# Editing a minibinder against a Kordia carboxypeptidase family protein

The target was a carboxypeptidase family protein from Kordia, possibly a single domain of it: MNTSALYCSVTDTLGEPLPGVTLMLQNKSKSDSMPITHVTNAKGKSTFADLMPSEYEITVSMVGFQTIKRILTISVNRDLYESFVMQTAPVRE

The starting minibinder had 94 residues: MFKMKSKSYTLEFEYFPGEGYLLQLLDKDGELLIATTGKKSSKAVKKMKKTLKDVAKRHRKAYKKIKKFVKELEKEVKKNPDIAYNDKEETVPD

Predicted starting complex, target first:
């Protein structure tokens, strides 16, 4: 099995875990494929298991917070750990 | 794809042959707020409803904590209307 896991942790700027955050992975090499979606648990965490090696874009979103987008490279048999710190959405001008 | 718009939100509901359904909630500027998936359309919708309940619960819990905290300050102000004139720190339980 040539897959890897992505472990995600999401907090606010005070370090408090954020449950209910949407994590959406889009495989950049297969733009027509369906994104994989997860929602963070009570500890602000979620794990994507069995990811095929590829370049992914992860979108991290929650009502009231600025959306984060990040490019991640998943390699064969190499688990990745990613932490996200979310900022409240700014007043739009 | 089915798209449903209001003043404040857009729902985009897309079927991916062989993979399932993607439901996205977007704000008025097109930014993603919540995304859910399911093998059946009803499952994607059910997950969206559950996630919305979790978001609402978090906001309600935070509101209740802050409201209780402000009530504790109100008690202190009634005891001493000039309490803000001097440096003092108090900690109250949640």
């Amino acid at each position: 099995m040539n897959t890897s896991a992505l472990y995600c942790s999401v907090t606010d700027t005070l370090g408090e875990p954020l449950p209910g955050v949407t994590l959406m992975l889009q495989n950049k090499s297969k733009s027509d494929s369906m994104p994989i979606t997860h929602v963070t648990n009570a500890k602000g965490k979620s794990t994507f298991a069995d990811l095929m090696p590829s370049e992914y874009e992860i979108t991290v979103s929650m009502v009231g917070f600025q959306t984060i987008k990040r490019i991640l490279t998943i390699s064969v048999n190499r688990d990745l750990y990613e932490s996200f710190v979310m900022q409240t959405a700014p007043v739009r001008e | 794809m089915f798209k449903m718009k209001s003043k404040s939100y857009t729902l985009e509901f897309e079927y991916f042959p062989g993979e399932g359904y993607l439901l996205q909630l977007l704000d008025k500027d097109g930014e993603l707020l919540i995304a859910t998936t399911g093998k059946k359309s009803s499952k994607a919708v059910k997950k969206m409803k559950k996630t919305l309940k979790d978001v609402a619960k978090r906001h309600r819990k935070a509101y209740k904590k802050i409201k209780k905290f402000v009530k504790e300050l109100e008690k202190e102000v009634k005891k001493n209307p000039d309490i803000a004139y001097n440096d003092k720190e108090e900690t109250v339980p949640d």

The site covered target strands carrying Gly20, Thr22, Met24, Thr37, Val39, Thr59 and Ser61, plus loops including Asp32 to Pro35, Met62 to Phe65 and Val91 to Glu93. The starting binder could not be placed on the target with confidence. Every structure and binding outcome here came from computation, not measurement.

## F16I+R58H

This variant, edited in binder strand 2 and helix 1, was predicted to reduce affinity. Neither it nor the starting binder had a reliable pose, so contacts could not explain the difference. The starting sequence remained the working design.

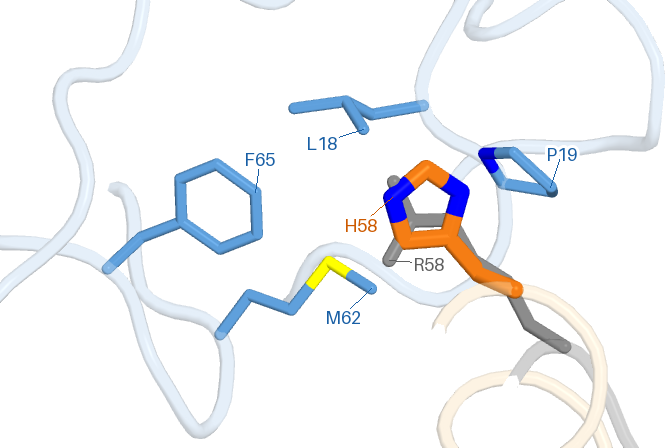
R58H with target Leu18, Pro19, Met62 and Phe65, showing the old side chain in gray, the new one in orange and target residues in blue. The close-ups each come from a single predicted structure, whose polar contacts are dashed; the text goes by what most predictions agree on, which may be fewer bonds.

## F16H+E19V

Introducing F16H+E19V gave a decline in predicted binding. Strand 2 received a more polar ring and strand 3 lost a negative charge, but placement stayed uncertain, leaving no structural explanation. Both edits were dropped.

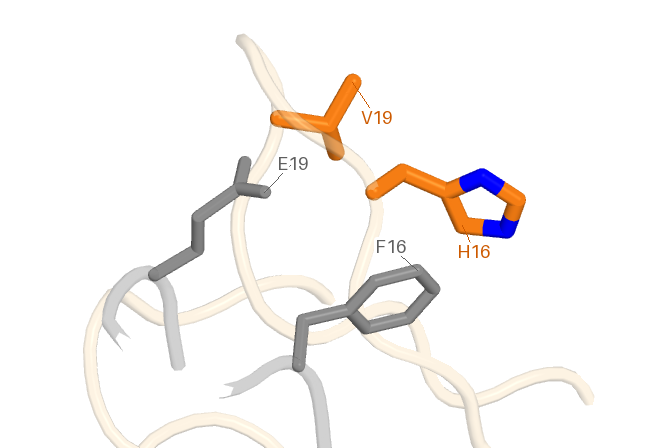
F16H+E19V, with the old binder laid onto the new pose and no target residue near enough to draw.

## T37S+T51V

In predicted binding, T37S+T51V made the binder superior to the working design. A credible pose appeared: binder Ser37 in strand 4 hydrogen-bonded to target Thr37, including through the backbone, while binder Val51 in helix 1 rested against target Val39.

Valine replaces threonine's hydroxyl with a methyl, which plausibly suited that hydrophobic neighbour, and serine keeps a hydroxyl with less bulk. Either edit could have been responsible, and both were carried forward.

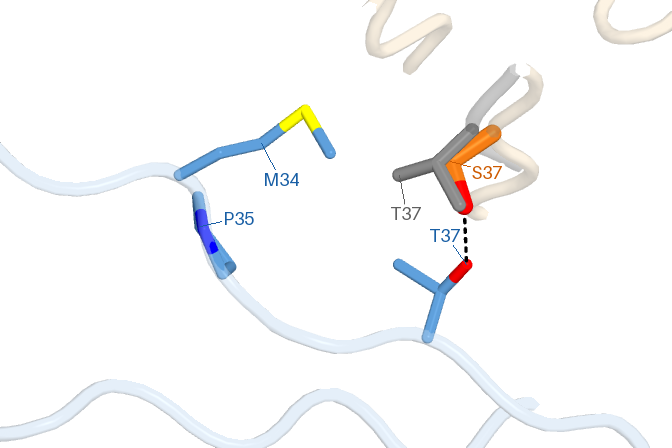
T37S beside target Met34, Pro35 and Thr37.

## G20Q+L33I

The G20Q+L33I design lowered computed affinity and was set aside. Binder Gly20 in strand 3 had only grazed target Met34, while binder Leu33 in strand 4 had made a backbone hydrogen bond to target Ser61 and leaned on Val63. Afterwards the pose was unreliable. Glutamine may have restricted a backbone that needed glycine's freedom, or isoleucine's branching may have fitted poorly.

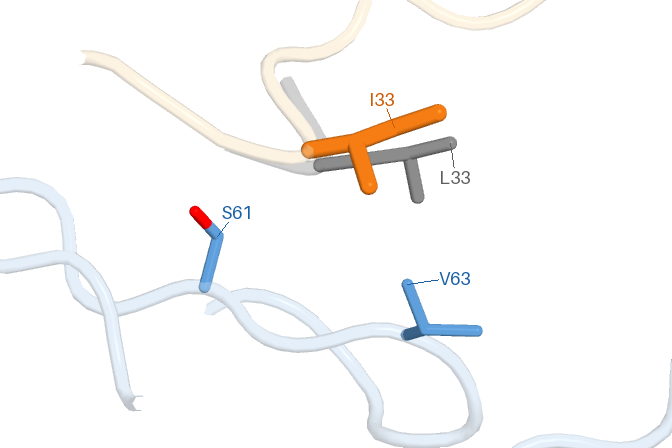
L33I beside target Ser61 and Val63.

## L33Q+K43E

With L33Q+K43E came an improvement in predicted binding, and both edits were kept. Binder Gln33 preserved the backbone bond to target Ser61 and the packing against Val63, so neither required leucine. Position 43 in helix 1 made no lasting target contact as lysine or glutamate. Elsewhere, binder Lys28 gained contact with target Arg92, but the contacts did not reveal which edit helped.

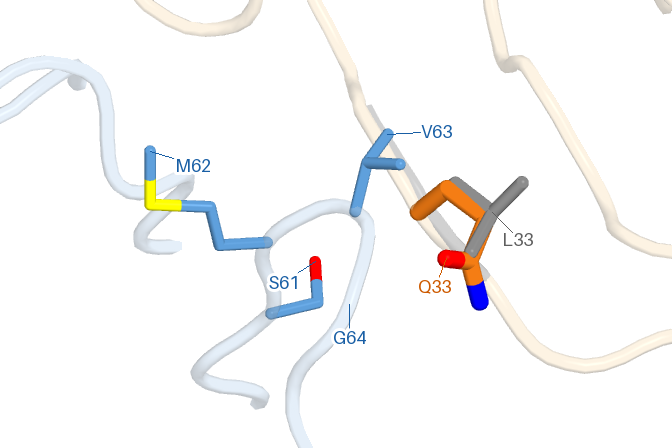
L33Q with target Ser61, Met62, Val63 and Gly64.

## A35F

A35F left the binder far inferior to the working design in modelled binding. Binder Ala35 in strand 4 had formed a backbone hydrogen bond to target Thr22, and with phenylalanine no dependable pose remained. Such a bond requires a close approach, which probably left room for a methyl but not an aromatic ring. Alanine stayed.

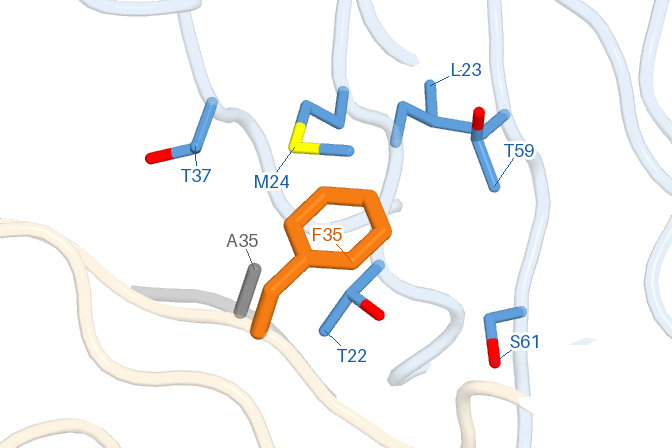
A35F among target Thr22, Met24, Thr37, Thr59 and Ser61.

## D54N

D54N was predicted to be roughly affinity-neutral and was not adopted. In helix 1, asparagine lay against target Gly20 just as aspartate had, although binder Lys28 lost its contact with target Arg92. Aspartate and asparagine are similar in size, which suggested that the negative charge itself mattered little here.

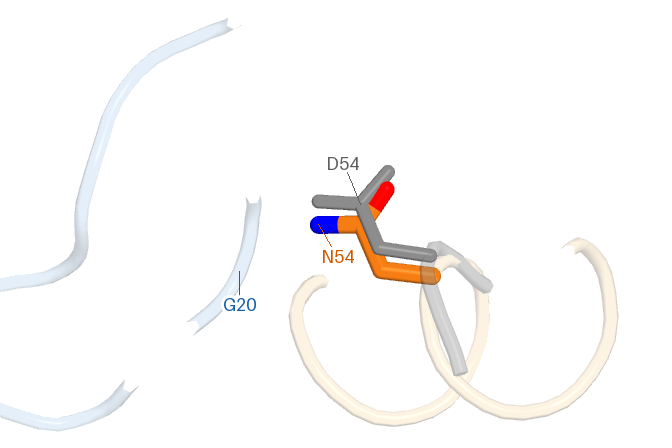
D54N next to target Gly20.

## F16I

Introducing F16I alone weakened predicted binding, so phenylalanine was retained. Binder Phe16 had lain against target Ser33 and Met34, whereas the isoleucine design could not be placed reliably. Aromatic rings pair well with methionine, and a shorter, branched side chain probably could not cover that loop in the same way.

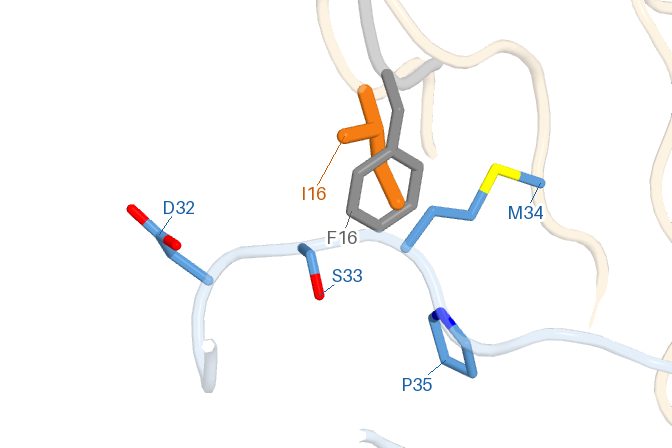
F16I facing target Asp32, Ser33, Met34 and Pro35.

## Y21L+L22T

For expected binding, Y21L+L22T fell far below the working design and was discarded. In strand 3, binder Tyr21 had just brushed target Met34, while binder Leu22 had packed against Met34 and Pro35. The edited binder had no clear pose. Threonine offers less hydrophobic surface to that pair, though removing tyrosine might also have disturbed the binder's own fold.

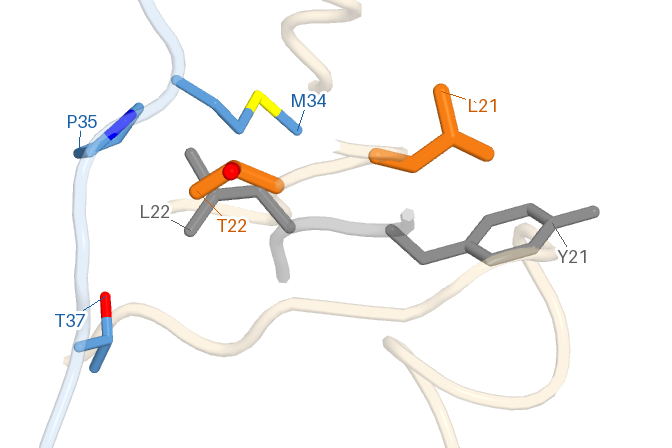
Y21L+L22T near target Met34, Pro35 and Thr37.

## D54E

D54E was an affinity-enhancing edit in the prediction and joined the working design. Binder Glu54 touched target Gly20 as aspartate had, so no new contact explained the gain. Since asparagine had made little difference, glutamate's extra methylene and longer reach were a more plausible cause than charge alone.

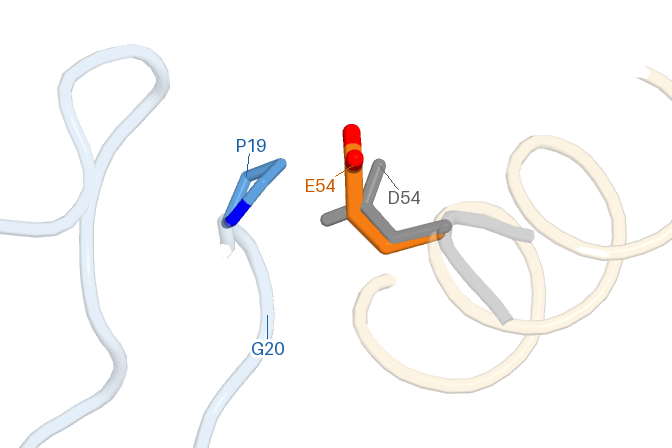
D54E beside target Pro19 and Gly20.

## L22K+L32F

Adding L22K+L32F produced a steep decline in computed binding, and neither edit was kept. Binder Leu22 had covered target Met34 and Pro35. Binder Leu32, in a loop, had contacted target Met24 and Thr59 and made a backbone hydrogen bond to Thr67. The pose now became uncertain, perhaps because lysine brought charge to a nonpolar patch, phenylalanine crowded the loop, or both.

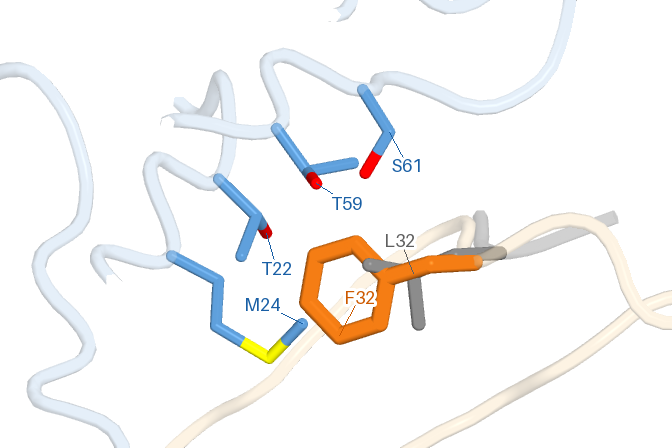
L32F with target Thr22, Met24, Thr59 and Ser61.

## E19K+A35L

E19K+A35L made the binder much poorer than the working design in predicted affinity. Binder Glu19 had touched target Met34 and hydrogen-bonded to its backbone, while lysine held no steady contact. Binder Leu35 packed against target Thr37 and Val39, but the backbone bond to Thr22 was gone.

The binder seemed to have shifted. Its Glu54, Arg58 and His59 gained contacts with target Pro19, Leu18 and Gly64 respectively, while its Phe16 left Ser33 and its Leu32 left Thr59 and Thr67. The new packing apparently did not make up for the losses, and the pair was dropped.

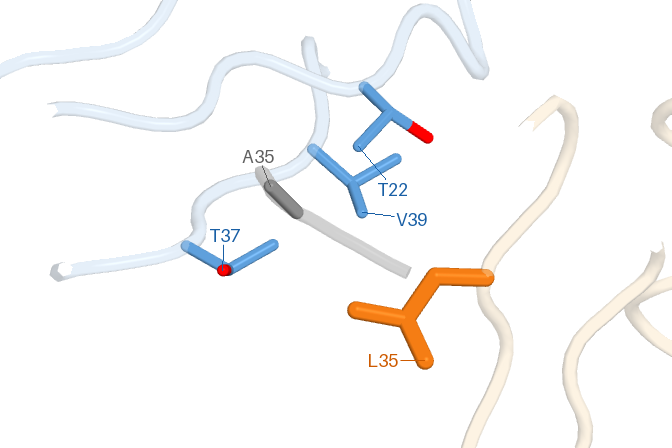
A35L with target Thr22, Thr37 and Val39, the old binder laid onto the new pose.

## Q33F+A35R

The Q33F+A35R variant sharply reduced modelled affinity and was rejected. Binder Gln33 and Ala35 had tied strand 4 to target Ser61 and Thr22 through backbone hydrogen bonds, and no trustworthy pose survived their replacement. Crowding by arginine would fit the earlier results at position 35, though phenylalanine may have contributed.

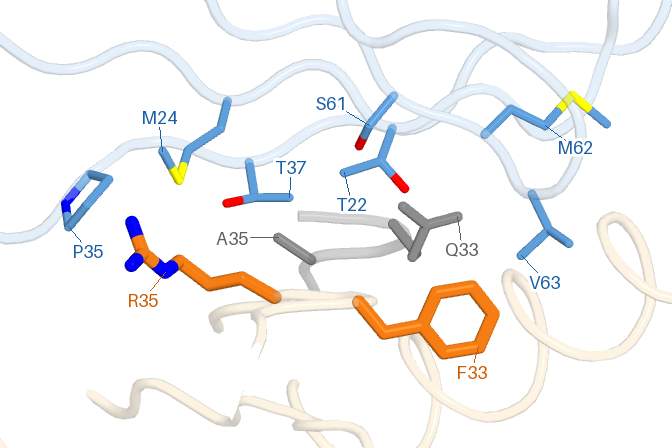
Q33F+A35R among target Thr22, Met24, Thr37, Ser61 and Val63.

## F16N+A35W

Putting in F16N+A35W brought a large drop in predicted binding, so the working design stood. Binder Phe16 had contacted target Ser33 and Met34, and binder Ala35 had bonded to Thr22, but the new complex was poorly defined. Both edits were suspect: one removed a ring that seemed useful, and the other added a large one where space seemed tight.

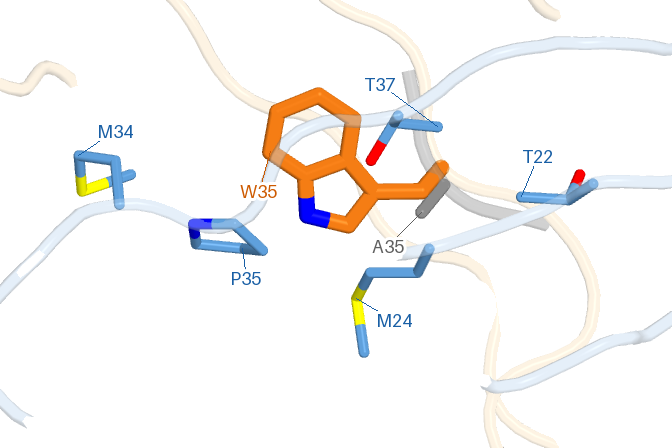
A35W with target Thr22, Met24, Met34, Pro35 and Thr37.

## F16I+R58D

In computed binding, F16I+R58D was far inferior to the working design and went no further. Binder Arg58 had hydrogen-bonded to the backbone of target Val63 and rested on Phe65, while binder Phe16 had met Ser33 and Met34. No secure pose remained. Aspartate lacks arginine's reach and side-chain hydrogen-bond donors, so it may have compounded the harm from F16I, although that edit had been tested alone before D54E was added.

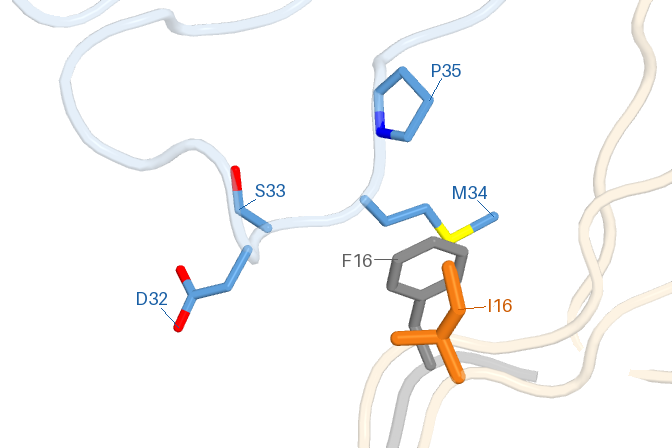
F16I alongside target Asp32, Ser33, Met34 and Pro35.

## Q24K+S37V

Q24K+S37V was predicted to enhance affinity greatly, and both edits were kept. In strand 3, binder Gln24 had only skimmed target Met24, whereas lysine packed against it, plausibly through its long hydrocarbon stem. Binder Val37 traded serine's hydrogen bonds to target Thr37 for packing against Met34 and Thr37.

Elsewhere, binder Lys28 gained a hydrogen bond to the backbone of target Glu93, and binder Glu54 and His59 reached target Pro19 and Val91 respectively. Binder Glu19 lost its hydrogen bond to target Met34, and binder Leu22 lost contact with that methionine. Better nonpolar packing may have outweighed those losses, but neither edit was tested alone.

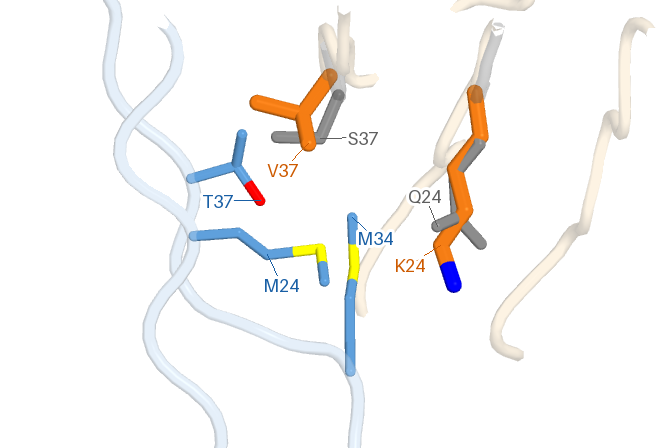
Q24K+S37V with target Met24, Met34 and Thr37.

## The final design

The best design carried Q24K+L33Q+T37V+K43E+T51V+D54E relative to the start, with a confidently modelled interface and far better predicted binding.

Its sequence was: MFKMKSKSYTLEFEYFPGEGYLLKLLDKDGELQIATVGKKSSEAVKKMKKVLKEVAKRHRKAYKKIKKFVKELEKEVKKNPDIAYNDKEETVPD

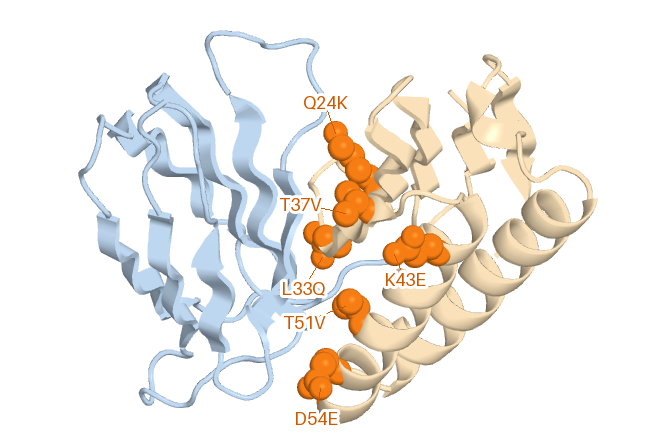
The whole final complex, with the target pale blue, the binder pale orange and side chains that differ from the start as orange spheres.

## What this target wants from a binder

The predictions favored a close approach by binder strand 4 and the preceding loop, with backbone hydrogen bonds from Leu32 to target Thr67, Gln33 to target Ser61 and Met62, and Ala35 to target Thr22. Position 35 appeared to need a small side chain, since every design with a larger one fared far worse.

Around that strand, they favored nonpolar contact with the target's methionines and their neighbours. Aromatic Phe16, along with Leu22 and Val37 of the binder, covered the target's Met34 and Pro35 region, while binder Lys24 and Leu32 met target Met24. Binder Ile34, Val55 and Ile66 gathered around target Val63, though none was varied.

On helix 1, the favored design set Val51 against target Val39 and Arg58 against target Phe65, and glutamate did better than aspartate at position 54.

The clearest things to avoid were added bulk at binder position 35 and loss of the phenyl ring at 16, each supported by a single-edit design. Polar or charged replacements for Leu22, phenylalanine at 32 and aspartate at 58 also accompanied large predicted losses, but only alongside other edits.